# Designing a nanobody against ENY2

The nanobody covers a helical surface of mixed acidic, basic and aromatic side chains on transcription and mRNA export factor ENY2, from an unclassified Amoebophrya. All structures and binding effects here are computed by a model, not measured.

Target sequence: MSDPAGKQMPTLSKALEQTGESKRLRDYIAERLVQSGWRDDLKSYAVEYIKTKGAEKISVEDIVAEIAPRGRATVPDSLKADVLQKVRDFAKAQGLH

Starting nanobody: QVQLQESGGGLVQPGGSLRLSCAASGSISKILGMGWYRQAPGKQREPVAISLKGGSTDYAEPVKGRFTISRDNAQNKVYLQMNSLKPEDTAVYYCWLLGAKPSDNSWGQGTQVTVSS

Backbone model:
């Protein structure tokens, strides 16, 4: 950990948490995912899945197992790129290069 | 409709290797992922390895470090390299395809893998 007289080069992960940038990125990602229609698309997919299986025959764990791979596969590529650029810009501003 | 055809199963000794292959054909819409499930006698079908659009992979704990999933997107194929095979890996292995809608999801016919001395 740093001392009062010197600077410690924090890991990127520590810098993101200590500055609050991690929370700002999570909020940005959440907002962008909703705006892109991603959440609504997943809800529609889940509803269709439940209808084909019968709600009384499946568990929440079954639904999550079905939905999670789709959610990961459908995150918009433009959002991934935007987030990577924001992280690069943050790292540069922190002197992490 | 998408059809999946597995190949490469067989009988192998403990410690041996097999490479499973699965080809997707037919009316191929957007594929979000491909992967492998297995079902041992008297047990439920369980996930083994999944390869998602964008390159993300995931493995069941019992196979990590021993099995490797890979894809040939040009040919719509998925492979499972199985090394250091154990008797508990004995199962029917099913290719699985994740489509844009639940109705687009597809299973192969299965290929038997038997690990026995």
């Amino acid at each position: 950990m740093s001392d009062p007289a010197g600077k410690q080069m924090p890991t990127l992960s520590k810098a993101l948490e200590q500055t609050g940038e991690s929370k700002r990125l999570r909020d940005y990602i959440a907002e962008r995912l909703v705006q892109s229609g991603w959440r609504d698309d997943l809800k529609s997919y889940a509803v269709e899945y439940i209808k084909t299986k019968g709600a009384e025959k499946i568990s929440v764990e079954d639904i999550v197992a079905e939905i999670a791979p789709r959610g990961r596969a459908t995150v918009p590529d433009s959002l991934k790129a935007d987030v990577l650029q924001k992280v690069r810009d943050f790292a540069k501003a922190q002197g992490l290069h | 409709q998408v059809q999946l055809q597995e190949s490469g199963g067989g009988l192998v000794q403990p410690g041996g290797s097999l490479r499973l292959s699965c080809a997707a054909s037919g009316s191929i819409s957007k594929i979000l992922g491909m992967g492998w499930y297995r079902q041992a006698p008297g047990k439920q079908r369980e996930p083994v390895a999944i390869s998602l659009k964008g390159g993300s992979t995931d493995y069941a704990e019992p196979v990590k470090g021993r099995f490797t999933i890979s894809r040939d997107n040009a040919q719509n194929k998925v492979y499972l390299q199985m090394n250091s095979l154990k008797p508990e890996d004995t199962a029917v292995y099913y290719c699985w395809l994740l489509g844009a809608k639940p109705s687009d999801n597809s299973w192969g016919q299965g290929t038997q893998v038997t690990v026995s001395s």

Numbering is sequential along each chain and follows no antibody scheme. All substitutions are in the binder's loops, CDR1 to CDR3. Each candidate is built on, and compared with, the best design so far.

## 1. A100I

In CDR3, the backbone of A100 hydrogen-bonds to target R70. What does A100I do?

Prediction: It is inferior by the score. No reliable pose emerges; a branched side chain may fit this loop position poorly.

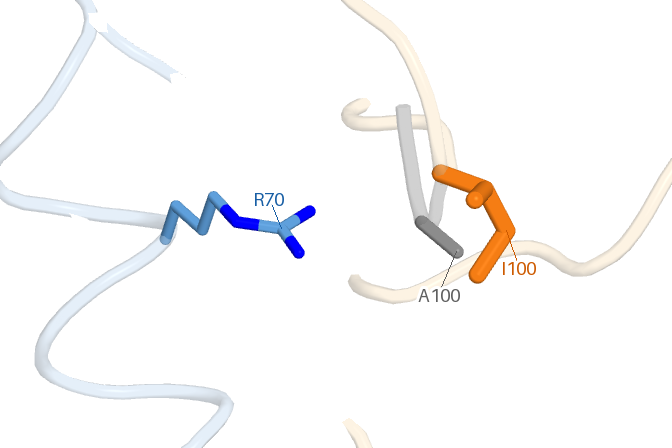
A100I beside target R70, with the old side chain gray, the new one orange and the target blue. The close-ups each come from a single predicted structure, whose polar contacts are dashed; some don't hold up in repeat predictions, and the text doesn't count them.

## 2. K53I+P102W+N105M

K53 (CDR2) grazes target A73. In CDR3, P102 rests against target Y45, E48 and Y49, and N105 hydrogen-bonds to target Y45 and E66. How do hydrophobic replacements fare?

Prediction: They are predicted to destabilize the complex. The pose is uncertain, though crowding or lost hydrogen bonds could be responsible.

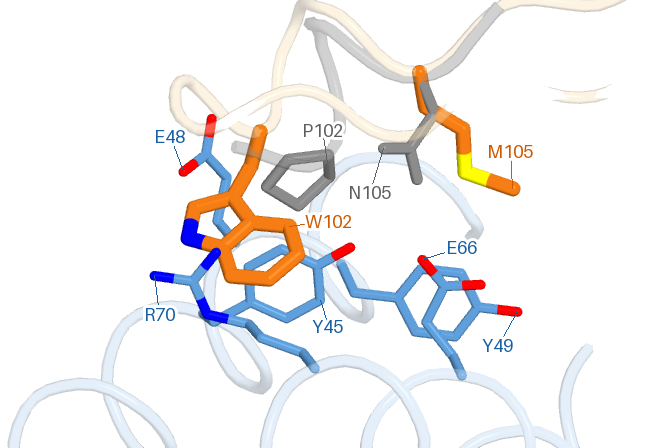
P102W and N105M overlaid on the earlier pose, with target Y45, E48, Y49, E66 and R70.

## 3. L98D+K101Y+N105H

Within CDR3, L98 lies against target P69 and R70, K101 brushes target Y45, E48 and R70, and N105 bonds to target Y45 and E66. What if all three change?

Prediction: The predicted effect is negative, with no dependable pose. Burying aspartate may be costly, but its contribution is not isolated.

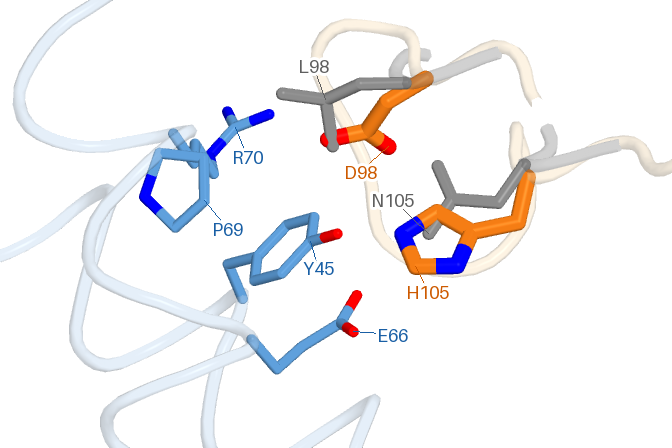
L98D and N105H overlaid on the earlier pose, with target Y45, E66, P69 and R70.

## 4. N105D

N105 hydrogen-bonds to target Y45 and E66. What happens with the similarly shaped aspartate?

Prediction: N105D is inferior by the score. Its contacts are unresolved, but a carboxylate lacks asparagine's hydrogen-bond donor and probably repels target E66.

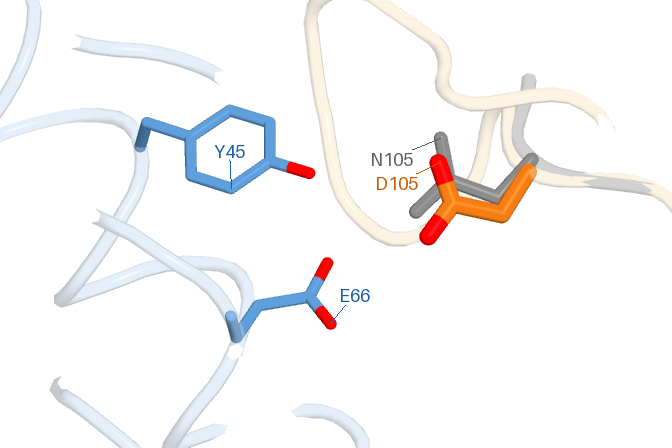
N105D overlaid on the earlier pose, with target Y45 and E66.

## 5. L52Y+A100N

L52 (CDR2) contacts target P69 and R72, while A100 bonds to target R70 through its backbone. What do larger, more polar residues do?

Prediction: The pair is predicted to stabilize the complex and is carried forward. Y52 keeps leucine's contacts and reaches target A73, N100 adds a hydrogen bond to target R70, and binder K101 settles against target E48. Either substitution could explain the gain.

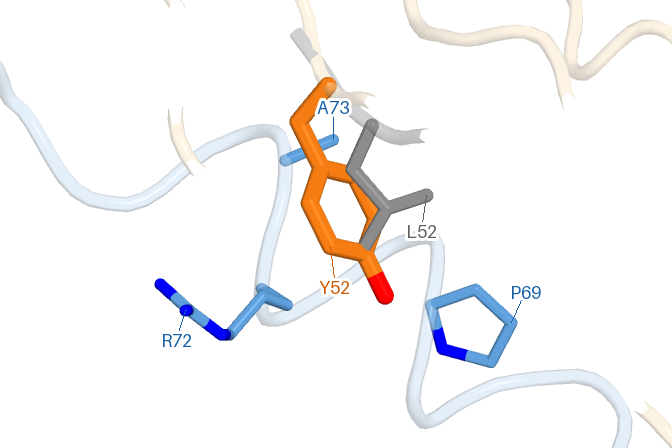
L52Y with target P69, R72 and A73.

## 6. K101R

K101 now leans on target E48. Does exchanging one basic residue for another matter?

Prediction: K101R is superior by the score and is kept. Arginine forms salt bridges with target D41 and E48 and a hydrogen bond to target S44. Its broad guanidinium group apparently gains enough to offset the like charge of nearby target R70.

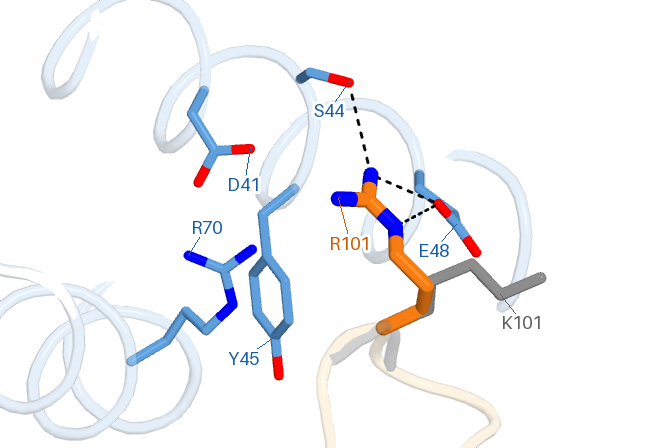
K101R with target D41, S44, Y45, E48 and R70.

## 7. R101H

R101 links target D41, S44 and E48. How does histidine compare?

Prediction: The predicted effect is negative. Of those partners, histidine keeps only E48, and binder N100 loses a hydrogen bond to target R70. A shorter, mostly neutral side chain probably cannot span the acidic patch.

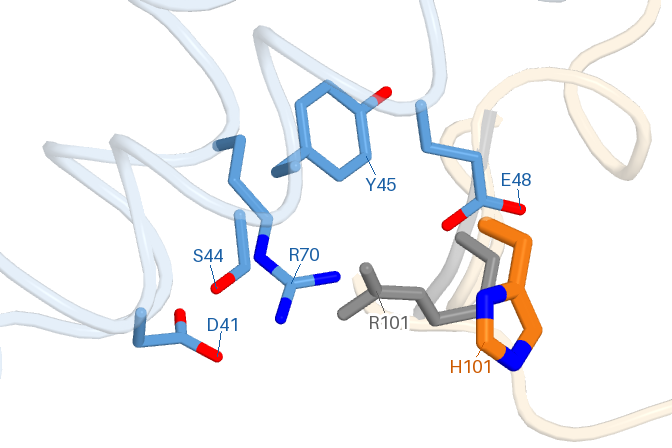
R101H with target D41, S44, Y45, E48 and R70.

## 8. I50M+G99V+R101N

I50 (CDR2) sits against target P69, G99 (CDR3) skims target R70, and R101 engages target D41, S44 and E48. What follows from replacing them together?

Prediction: This candidate is far inferior by the score and cannot be placed reliably. Losing arginine's salt bridges likely contributes, and valine may strain the loop.

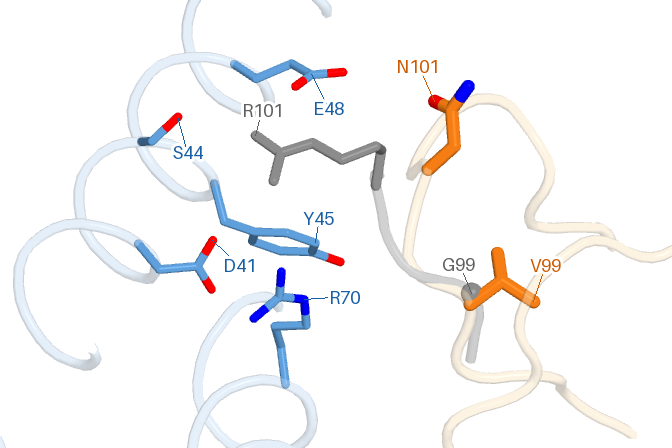
R101N and G99V overlaid on the earlier pose, with target D41, S44, Y45, E48 and R70.

## 9. I50R

I50 makes nonpolar contact with target P69. What does arginine do here?

Prediction: The predicted effect is roughly neutral, so I50 stays. R50 only grazes target P69. Binder L98 loses its packing and N100 a hydrogen bond at target R70, while binder R101 loses its salt bridge to target D41. These losses leave the unchanged outcome unexplained.

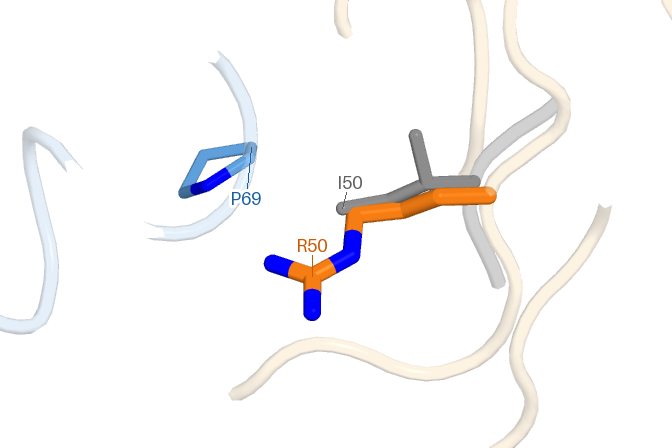
I50R with target P69.

## 10. L32F+D58S+N105D

L32 (CDR1) touches target R70, D58 (CDR2) forms a salt bridge with target R72, and N105 bonds to target Y45 and E66. How does this combination fare?

Prediction: It is predicted to destabilize the complex greatly, leaving no trustworthy pose. N105D is already unfavorable alone, and removing a salt bridge may compound the damage.

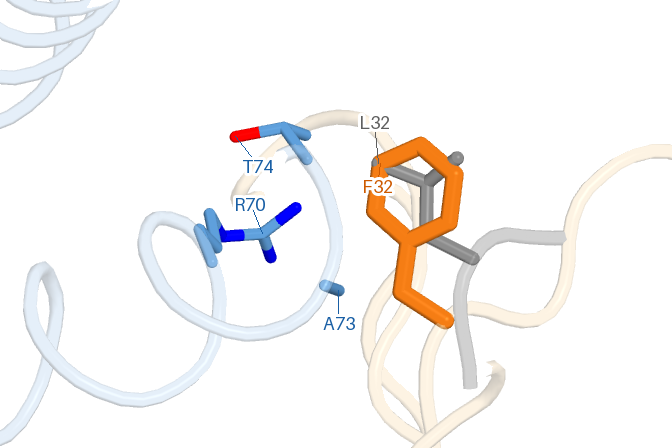
L32F with target R70, A73 and T74.

## 11. Y52E+G99E+N105V

Y52 covers target P69, R72 and A73, G99 brushes target R70, and N105 bonds to target Y45 and E66. What do two glutamates and a valine bring?

Prediction: The predicted effect is strongly negative. The geometry is unresolved, but lost aromatic packing and hydrogen bonds may outweigh any attraction to the target's arginines.

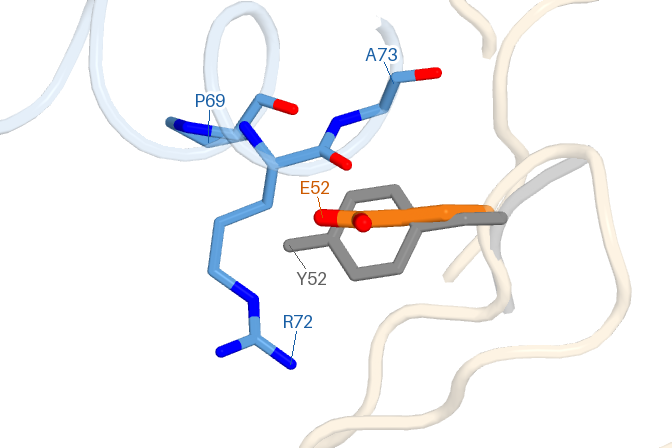
Y52E overlaid on the earlier pose, with target P69, R72 and A73.

## 12. R101S+P102Q+N105R

R101 holds the target's acidic patch, P102 meets target Y45, E48 and Y49, and N105 bonds to target Y45 and E66. What comes of rewriting this stretch?

Prediction: By the score, the result is far inferior. No convincing pose is found, plausibly because several neighboring CDR3 contacts are disturbed at once.

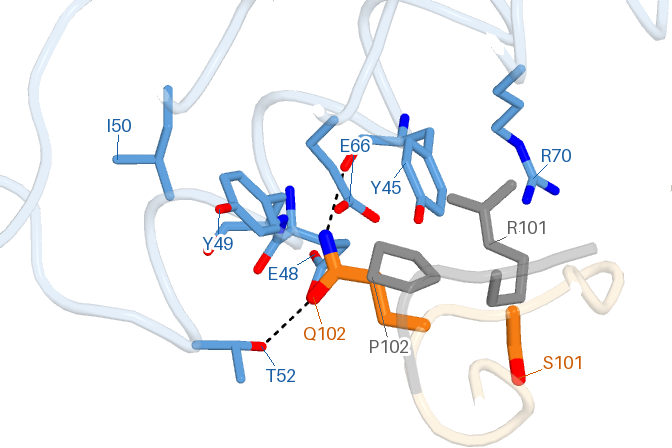
P102Q and R101S with target residues including Y45, E48, Y49, E66 and R70.

## 13. R101L

R101 both packs against target E48 and pairs with the charges of target D41 and E48. How does leucine perform?

Prediction: R101L is predicted to destabilize the complex. Leucine merely brushes target Y45, and binder N100 loses a hydrogen bond to target R70. Hydrophobic bulk seems a poor substitute for charge here.

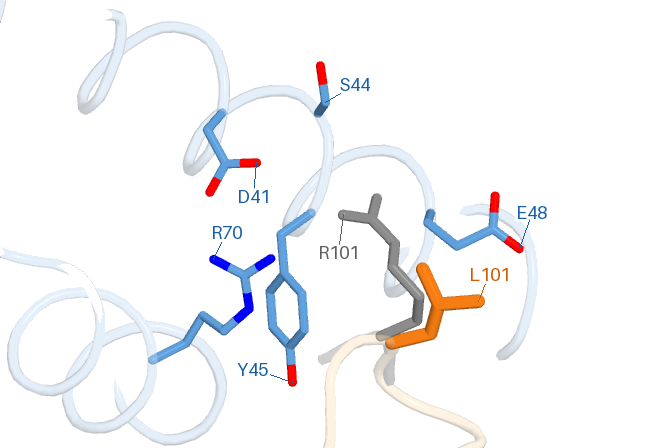
R101L with target D41, S44, Y45, E48 and R70.

## 14. I50R+G54D+D58E

In CDR2, I50 touches target P69, G54 has no steady partner, and D58 pairs with target R72. What is the combined effect?

Prediction: The predicted effect is positive, making this the best design so far. R50 rests on target P69, and D54 forms a salt bridge with target K80. E58 keeps the bridge to target R72 and packs against it, while binder S56 gains a hydrogen bond to that arginine. Since I50R alone is neutral, the acidic substitutions are plausible contributors, though neither is isolated.

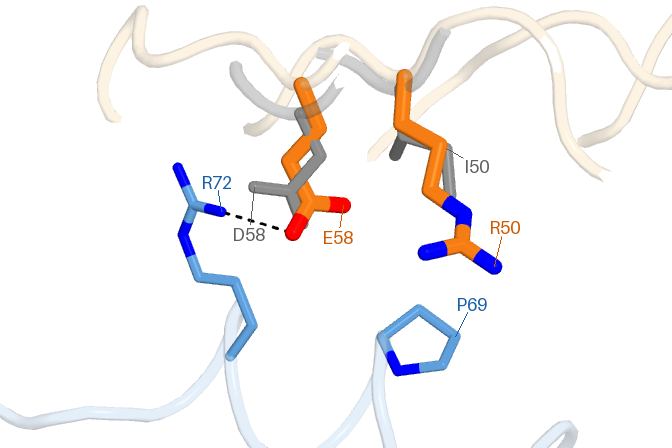
D58E and I50R with target P69 and R72.

## 15. N100Y

N100 hydrogen-bonds to target R70 through backbone and side chain. What changes with tyrosine?

Prediction: The two are about equal by the score, and N100 stays. Tyrosine keeps the backbone bond, lies against target R70 and hydrogen-bonds to target D41, perhaps balancing the lost amide contact.

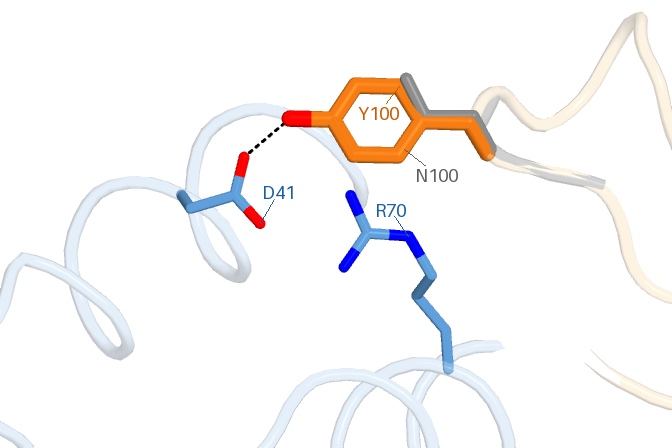
N100Y with target D41 and R70.

## 16. T57S

T57 (CDR2) has only glancing contact with target R72. Does removing its methyl group matter?

Prediction: The complex is predicted to be about as stable, so T57 remains. Serine's contact is equally marginal, suggesting that the methyl contributes little.

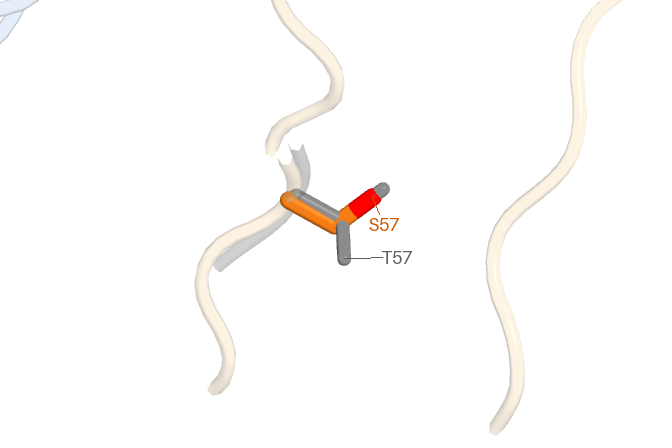
T57S, with no target residue close enough to draw.

## 17. N105K

N105 hydrogen-bonds to target Y45 and E66. How does a positive charge fare beside that glutamate?

Prediction: N105K is predicted to destabilize the complex severely. With no reliable pose, the reason is uncertain; lysine may be too long to reproduce the amide's hydrogen bonds.

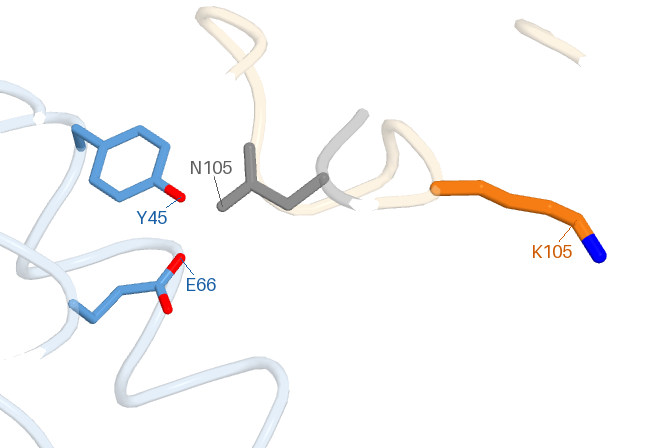
N105K with target Y45 and E66.

## 18. Y52D+P102N

Y52 lies across target P69, R72 and A73, and P102 against target Y45, E48 and Y49. What if small polar residues replace both rings?

Prediction: The pair is far inferior by the score, and its placement is unclear. Packing probably suffers in both loops, though the two effects cannot be separated.

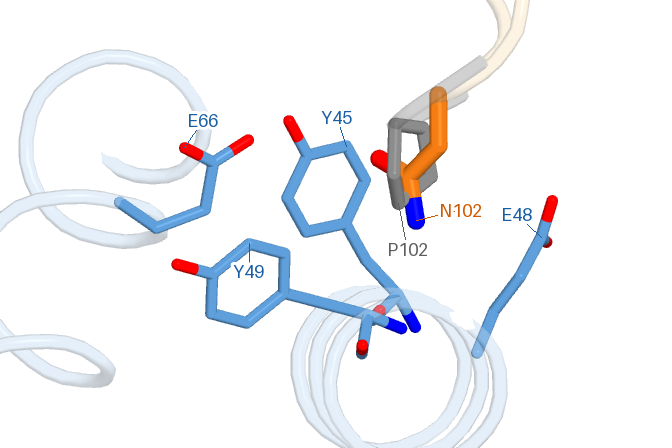
P102N overlaid on the earlier pose, with target Y45, E48, Y49 and E66.

## What the predictions favor

The overall best is candidate 14, carrying I50R+L52Y+G54D+D58E+A100N+K101R. It is far superior to the start by the score, and its interface is predicted with moderate confidence.

Final sequence: QVQLQESGGGLVQPGGSLRLSCAASGSISKILGMGWYRQAPGKQREPVARSYKDGSTEYAEPVKGRFTISRDNAQNKVYLQMNSLKPEDTAVYYCWLLGNRPSDNSWGQGTQVTVSS

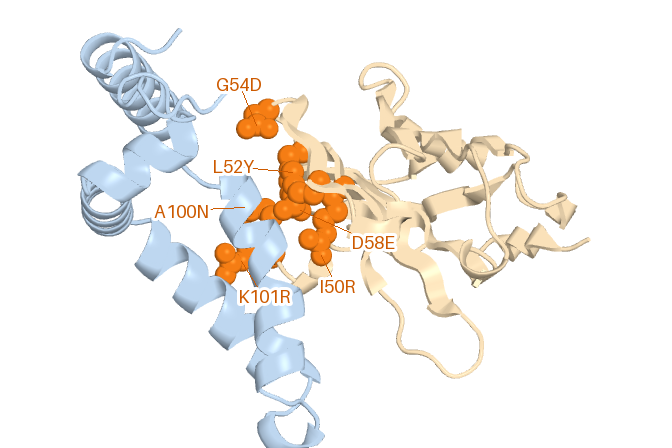
The final complex, with the target pale blue, the binder pale orange and side chains that differ from the start as orange spheres.

In CDR3, the predictions favor arginine at 101, facing target D41, S44 and E48, and asparagine at 105, bonding to target Y45 and E66. Position 100 accepts asparagine or tyrosine beside target R70. Binder L98 and P102 supply packing, although neither is varied alone.

In CDR2, they favor tyrosine at 52 over target P69, R72 and A73, and acidic residues at 54 and 58 facing target K80 and R72, all on evidence from combined substitutions. Position 50 tolerates isoleucine or arginine, and 57 threonine or serine.

The predictions argue against isoleucine at 100, histidine or leucine at 101, and either charge at 105. Less directly, they also disfavor acidic residues in place of the binder's packing side chains at 52 and 98.